Target, dihydrofolate reductase: MADVRSICAIGKRGQLGLHGVLPWEGNTDPDFVADVARFFDITRGHVIVTGPRTYASFPKWAFLDRTIVEIRSHMTPEQVLAPFHDRVVYIGGGPSVWTAYAHLIRHWDINRLPYDGDADTWFDPAWLVAAGPA

Starting design, a 73-residue minibinder: MKLSEKQERELESMFNLLDLHIDYFSKQGPEFPKTNPAKFEAFKKLVKEFYSFEKKHGLDQQEVRDIIAERQQ

Predicted complex (target, then binder):
Amino acid sequence: MADVRSICAIGKRGQLGLHGVLPWEGNTDPDFVADVARFFDITRGHVIVTGPRTYASFPKWAFLDRTIVEIRSHMTPEQVLAPFHDRVVYIGGGPSVWTAYAHLIRHWDINRLPYDGDADTWFDPAWLVAAGPA
Amino acid sequence: MKLSEKQERELESMFNLLDLHIDYFSKQGPEFPKTNPAKFEAFKKLVKEFYSFEKKHGLDQQEVRDIIAERQQ
């Protein structure tokens, strides 16, 4: 069975997105730069499964030391995960992807950032309880 | 569906408690639900309680966040 996990960053009030991008996109303050580094360090050598927008945002070098999979809308989570039965898999979002995969995610790695601005997309605590220990 | 002042305080209290639990779990390793099932189950109850409140009052996520943001101003 795949070891299905998720990783995300949220603002002070649970902010996840604003107008289709991260609310803190382009922020060069240390906490935000460190979050990007942390994400790539944690996921190195593993599988990332993510939606098309997040998939397109990955730099070319990230594909060299991890497996990154773009979700196709007609495939079930079980179909997407089947090739990775012996791997650690991180579900990389966005919200519709997390909703669809939440029942399979055994662990959430959530980094809280000191962002307190606007958002139109929010972390949903129901995702954390959609699946029990596997 | 308008909340009373008392109901808004209840919502804010539950939201803040949920937020603390999210922070607590984000500091634990990937095996936390397996090694701490009682605490995980307590969190599940809190999430269910929060959703029951939302459903009872006909609130969606945006409405909840607007109420919380206004109260914390």

The site on the target combines a helical patch (P125, A126, L128 and V129) with strand residues (I10, H107, W108, I110, R112, D120 and W122) and loop residues (R13, A119, F123 and D124). In the starting design, binder helix 1 lies against the target's I110, R112 and F123, helix 2 covers the helical patch, and helix 3 reaches W122.

All structures and binding changes here are computed, with a model judging predicted interfaces, and none is measured. Each mutant is made from the running best, initially the starting design, and compared with it.

## D23N

D23, in binder helix 1, forms a salt bridge with the target's R112. Replacing it with asparagine is predicted to leave binding about the same, and the starting design remains the running best. N23 hydrogen-bonds to R112, which suggests that a neutral side chain of the same size can stand in for the charged one. Elsewhere, the binder's F15 and A69 come to rest against target R13.

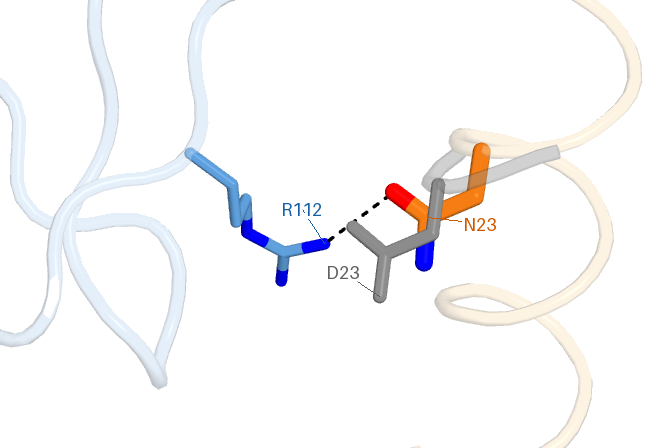
D23N beside target R112, with the old side chain in gray, the new one in orange and the target in blue. Each close-up shows one of several predicted models, with close polar atoms joined by dashes; some don't hold up in repeat predictions, and the text doesn't count them.

## K44I

K44 in binder helix 2 lies against the target's V129. Isoleucine here is predicted to impair binding severely, so the lysine stays. The mutant cannot be placed reliably on the target, leaving no contacts to explain the loss. One possibility is that lysine's flexible stem fits against V129 where a stiff, beta-branched side chain does not.

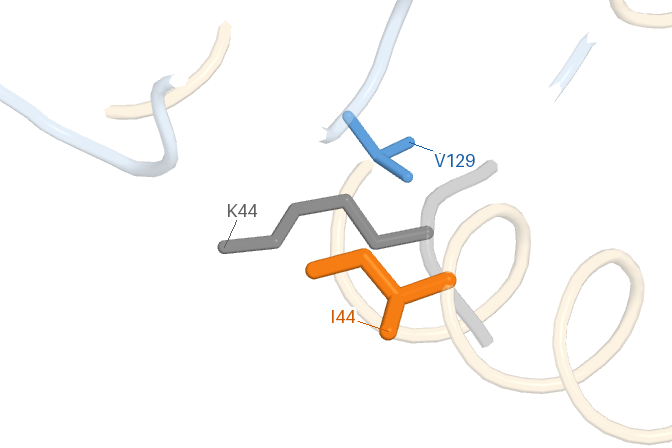
The K44I mutation and target V129.

## Q61Y

This mutation puts tyrosine in place of Q61, a helix 3 residue that only grazes the target's W122, F123 and D124. Predicted binding hardly moves, and the mutation is not kept. Y61 leans on W122 and hydrogen-bonds to its backbone. These closer contacts bring no evident benefit, perhaps because they only repay the cost of taking polar groups out of water.

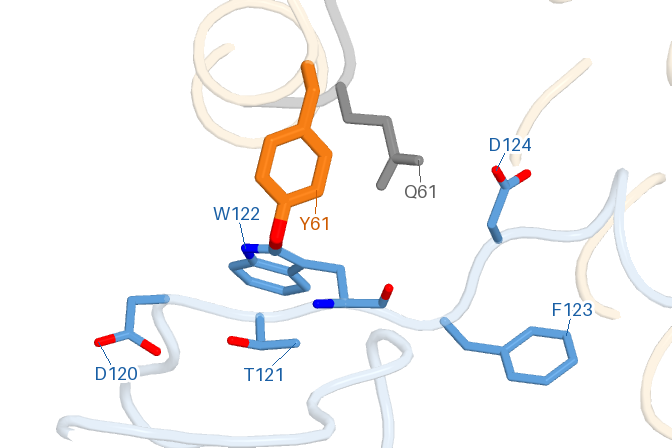
Q61Y with the target stretch from D120 to D124.

## D23K

The binder's D23, salt-bridged to target R112, now becomes lysine. The mutation is predicted to impair binding greatly and is discarded. No dependable bound arrangement emerges. A likely reason is that lysine brings a long, positively charged side chain up to a positive arginine and, unlike aspartate or asparagine, cannot accept a hydrogen bond from it.

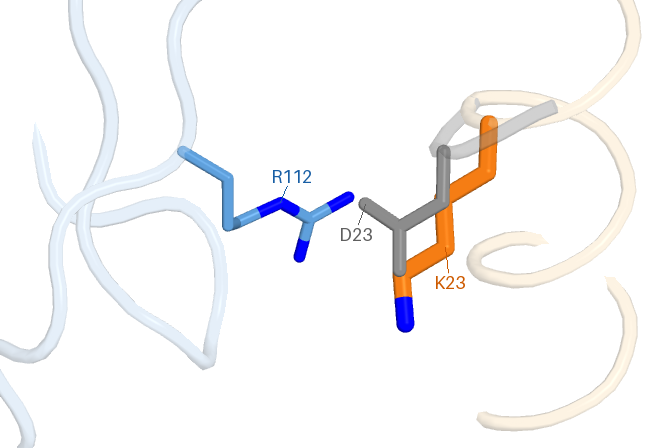
D23K shown with target R112.

## V47Y

V47 in binder helix 2 nestles against the target's P125 and V129. With tyrosine in its place, binding is predicted to be impaired, and valine is retained. The model is unsure how this mutant sits on the target. Plausibly the large ring lacks room where the two helices meet, a space that a compact valine can fill.

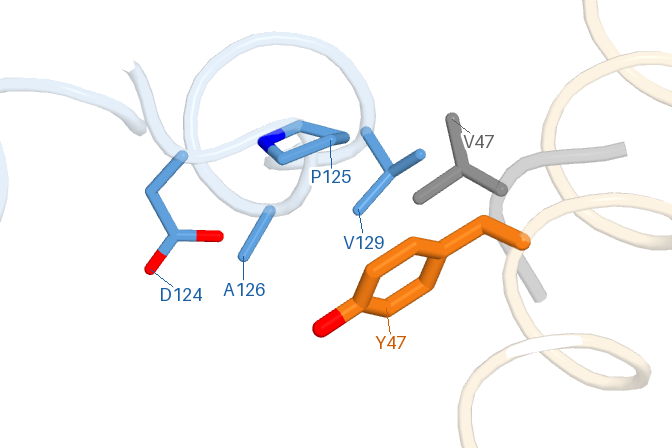
V47Y near target D124, P125, A126 and V129.

## R65H

R65 in binder helix 3 rests on the target's W122 and hydrogen-bonds to the backbone of F123. Changing it to histidine is predicted to improve binding by a wide margin, and this mutant becomes the running best. H65 gives up the bond to F123, and instead both lies against W122 and hydrogen-bonds to it. A compact, polar ring may suit the tryptophan better than a long, flexible arginine does. Removing a positive charge near target R13 could also help.

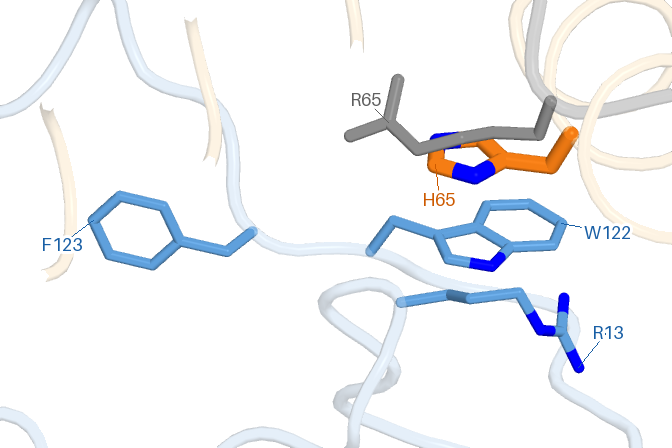
R65H among target R13, W122 and F123.

## D19T

On the design carrying H65, threonine replaces D19, a helix 1 residue that, like D23, forms a salt bridge with target R112. The mutation is predicted to improve binding and is carried forward. T19 makes only glancing contact with R112, so new contacts do not account for the gain. With D23 already serving that arginine, a second carboxylate may cost more to bury than its salt bridge returns.

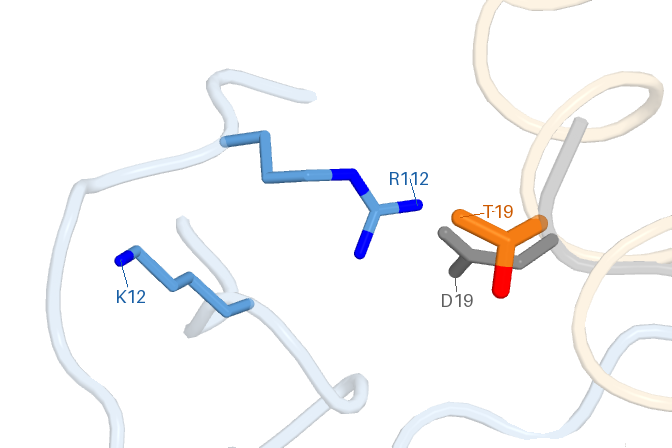
D19T with target K12 and R112.

## H65F

In the running best, H65 lies against target W122, although the hydrogen bond between them is no longer evident. Phenylalanine at this position is predicted to impair binding sharply, so histidine stays. F65 still meets W122 and also reaches the target's R13 and Q15, while the binder's P30 gains contact with target H107. Touching more residues is evidently not enough. Since histidine outperforms both arginine and phenylalanine, the position seems to prefer a small ring with polar atoms.

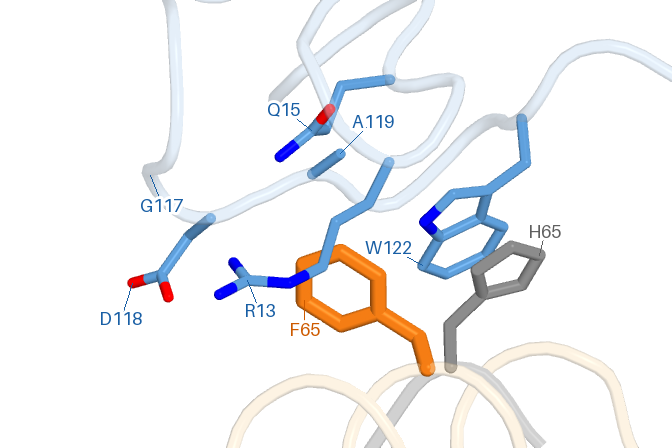
H65F surrounded by target residues including R13, Q15 and W122.

## I22Y

I22 in binder helix 1 sits in a hydrophobic cluster formed by the target's F123, P125 and L128. A tyrosine here is predicted to impair binding heavily, and the running best is unchanged. The mutant has no trustworthy position on the target. The ring is probably too bulky for the space that isoleucine occupies, and its hydroxyl would be poorly served among nonpolar neighbours.

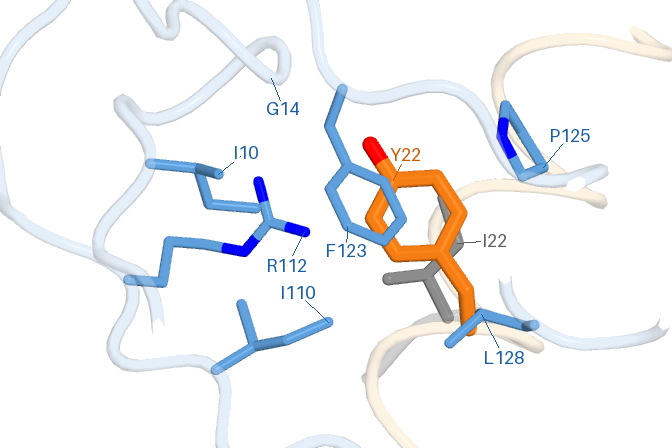
I22Y with nearby target residues, among them F123, P125 and L128.

## F43I

The ring of F43, in binder helix 2, contacts the target's L128 and V129. Swapping it for isoleucine makes little difference to predicted binding, and F43 is retained. I43 merely brushes V129. Meanwhile the binder's S26 gains hydrogen bonds to the backbone of target W108 and I110, and its P30 meets target H107. The binder may settle a little differently, making up along the strands what it loses at the helical patch.

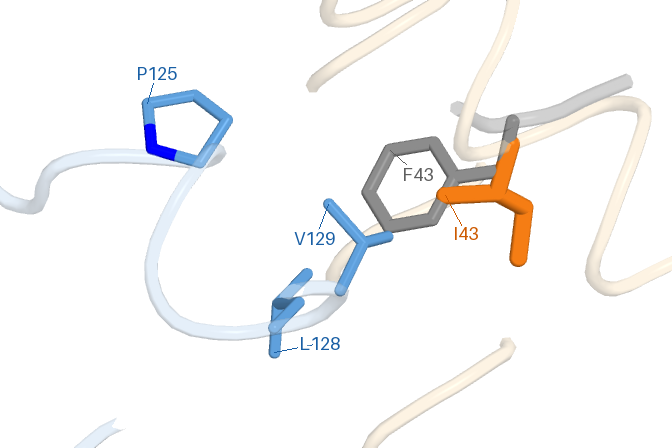
F43I opposite target P125, L128 and V129.

## F40G

F40, also in helix 2, touches target V129, and mutation to glycine removes its side chain altogether. Binding is predicted to be essentially unchanged, and the mutant is set aside. G40 has no lasting contact with the target. The binder's F43 picks up target P125, while its P30 loses target R106. The F40 ring appears dispensable, possibly because other helix 2 residues already cover V129.

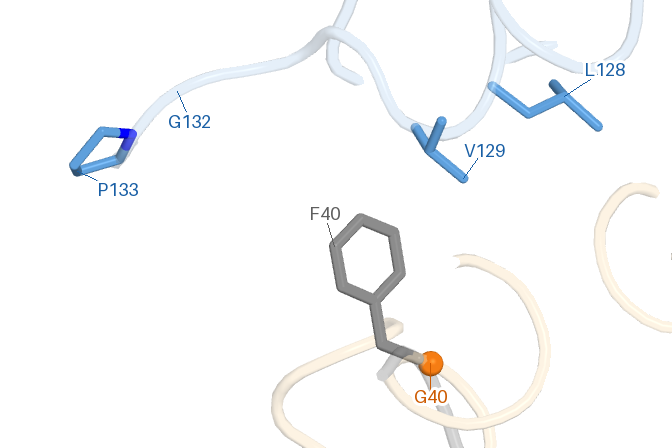
F40G with target L128, V129, G132 and P133.

## I22P

Proline now replaces the binder's I22, which fits against target F123, P125 and L128. Binding is predicted to be greatly impaired, and isoleucine stays. The model finds no convincing way to seat this mutant. Proline lacks the backbone NH that a helix uses for hydrogen bonding, so it may distort helix 1. Like tyrosine, it is also likely to be the wrong shape for the cluster.

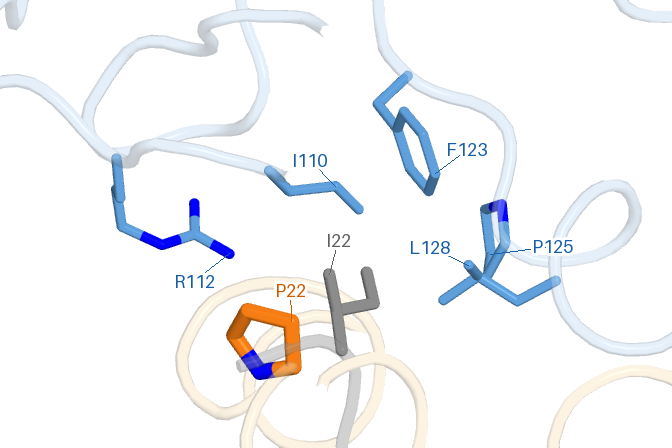
I22P laid onto the pose of the running best, with target I110, R112, F123, P125 and L128.

## F32Y

F32 lies in the loop between binder helices 1 and 2 and makes no consistent contact with the target. Adding a hydroxyl to make tyrosine is predicted to improve binding, and Y32 joins T19 and H65 in the running best. Y32 does not engage the target either. Elsewhere, binder F43 gains contact with target P125, binder Q28 loses a backbone hydrogen bond to target H107, and binder P30 parts from target R106. These shifts do not clearly explain the gain, which may arise indirectly from the way the loop positions the helices.

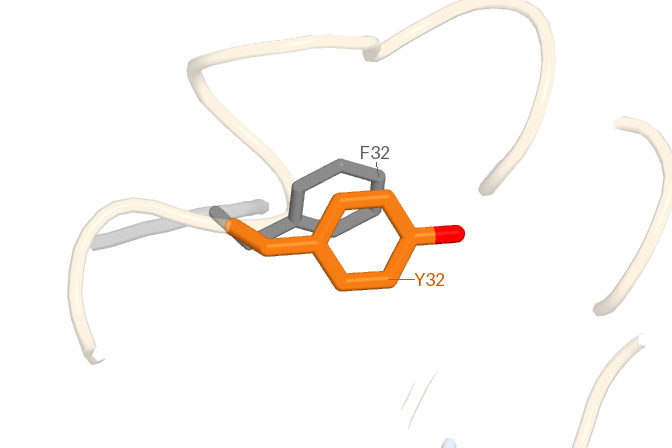
F32Y, with no target residue near enough to be drawn.

## G29S

G29, in the same binder loop, lightly touches target H107. The model predicts that serine impairs binding, so glycine is kept. S29 has no persistent target contact, though the binder's Q28 regains its backbone hydrogen bond to H107. Glycine can adopt backbone angles that are costly for other residues, and the loop may depend on that freedom.

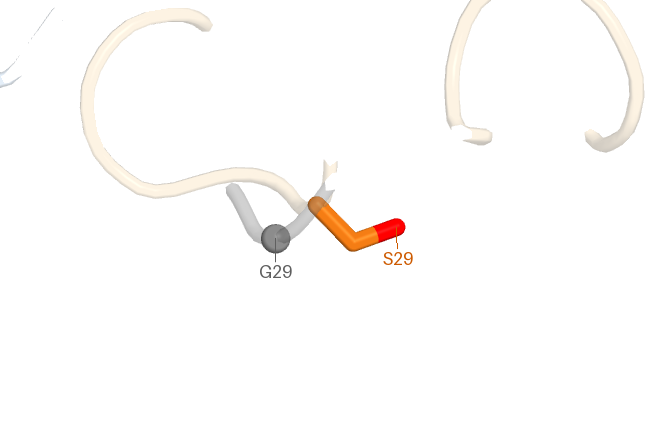
G29S, with no target residue within drawing range.

## I22Y with Y32 present

I22Y is made again, this time on the running best that includes Y32, where I22 still contacts target F123, P125 and L128. It is predicted to impair binding severely here too and is dropped. This mutant can be placed on the target: Y22 touches the same residues and extends to I10. In binder helix 2, however, F43 loses target P125 and V47 loses target V129, although Y51 gains P125. The pattern suggests that the larger ring wedges helix 2 out of its close fit with the helical patch.

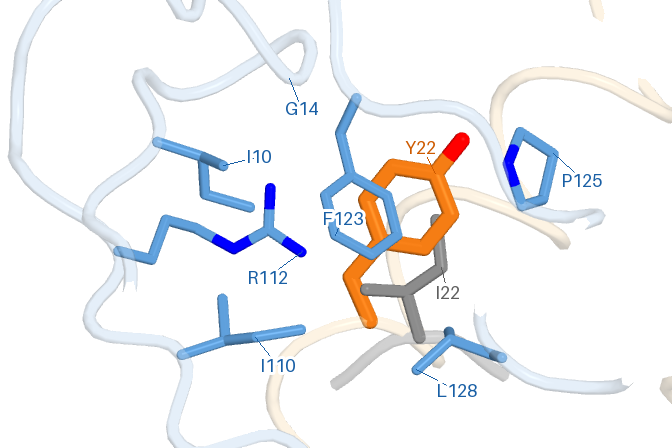
I22Y in the Y32 background, with target residues including I10, F123, P125 and L128.

## D23E

Glutamate lengthens the binder's D23, the salt-bridge partner of target R112, by one methylene and keeps its charge. The change is predicted to impair binding strongly, and aspartate remains. E23 still forms the salt bridge and also lies along R112, but the binder's I22 loses contact with target P125. The extra length may push helix 1 out of position. Taken with the asparagine and lysine mutants, this implies that a short hydrogen-bond acceptor matters more here than a negative charge.

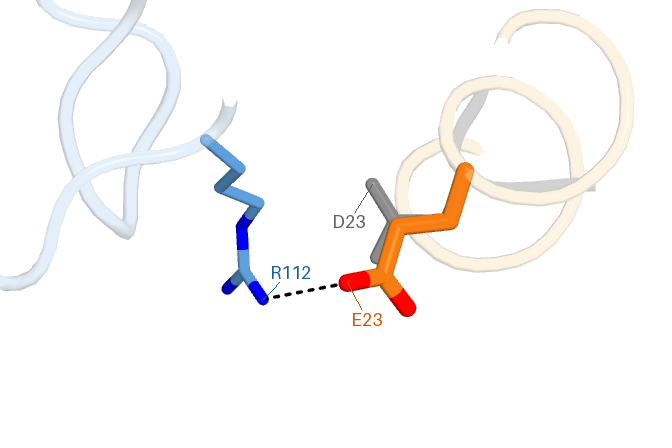
D23E next to target R112.

## Y51W

Y51 in binder helix 2 hydrogen-bonds to the target's D124. Tryptophan in its place is predicted neither to improve nor to impair binding appreciably, so tyrosine stays. W51 has no stable contact with the target, while the binder's P30 gains target H107 and its F40 gains target L128. Either the bond to D124 is worth little or the contacts gained elsewhere offset its loss.

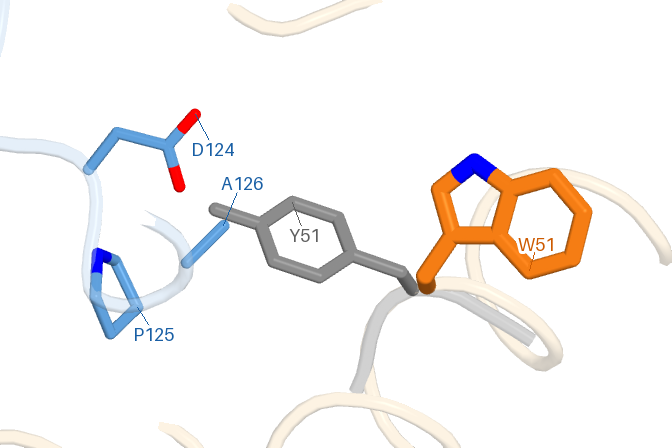
Y51W with target D124, P125 and A126.

## The best design

The overall best carries D19T, F32Y and R65H: MKLSEKQERELESMFNLLTLHIDYFSKQGPEYPKTNPAKFEAFKKLVKEFYSFEKKHGLDQQEVHDIIAERQQ

Together these mutations are predicted to improve binding greatly over the starting design, and the interface is modelled with confidence. Along binder helix 1, F15 meets target R13, L18 meets P125, F25 meets W108 and L128, and S26 meets I110, while I22 occupies the hydrophobic cluster and D23 pairs with R112. From helix 2, F40, F43, K44 and V47 surround target V129, and Y51 hydrogen-bonds to D124. From helix 3, Q61, Q62 and H65 gather on target W122.

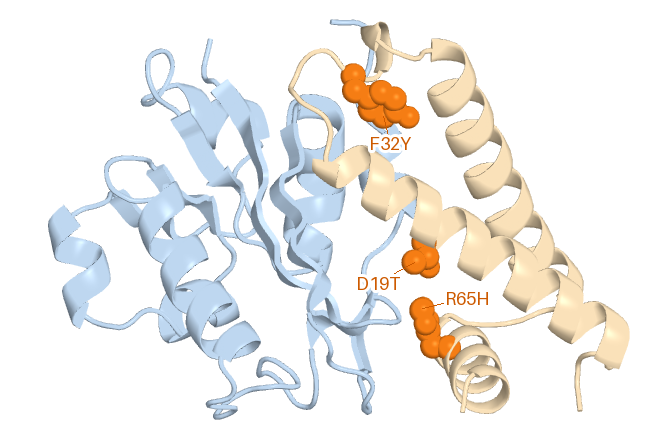
The whole final complex, with the target in pale blue, the binder in pale orange and the side chains that differ from the start as orange spheres.

## What the target wants

The predictions favor a closely fitted hydrophobic core against the target's F123, P125, L128 and V129. On the binder, that means compact aliphatic side chains, isoleucine at 22 and valine at 47, with lysine preferred over isoleucine at 44. Beside this core they favor a short hydrogen-bond acceptor at 23, aspartate or asparagine, facing target R112, and threonine over a second aspartate at 19. Against target W122, histidine is the best residue tried at binder position 65. The binder's loop matters despite little direct contact at 29 and 32, where glycine and tyrosine respectively fare better.

Binder positions 40, 43, 51 and 61 each tolerate the single replacement tried, without gain. The predictions disfavor tyrosine's bulk at 22 or 47, proline at 22, a longer or positive side chain at 23, and arginine or phenylalanine at 65. Across this site, they reward side chains of suitable size and polarity more consistently than they reward added contacts.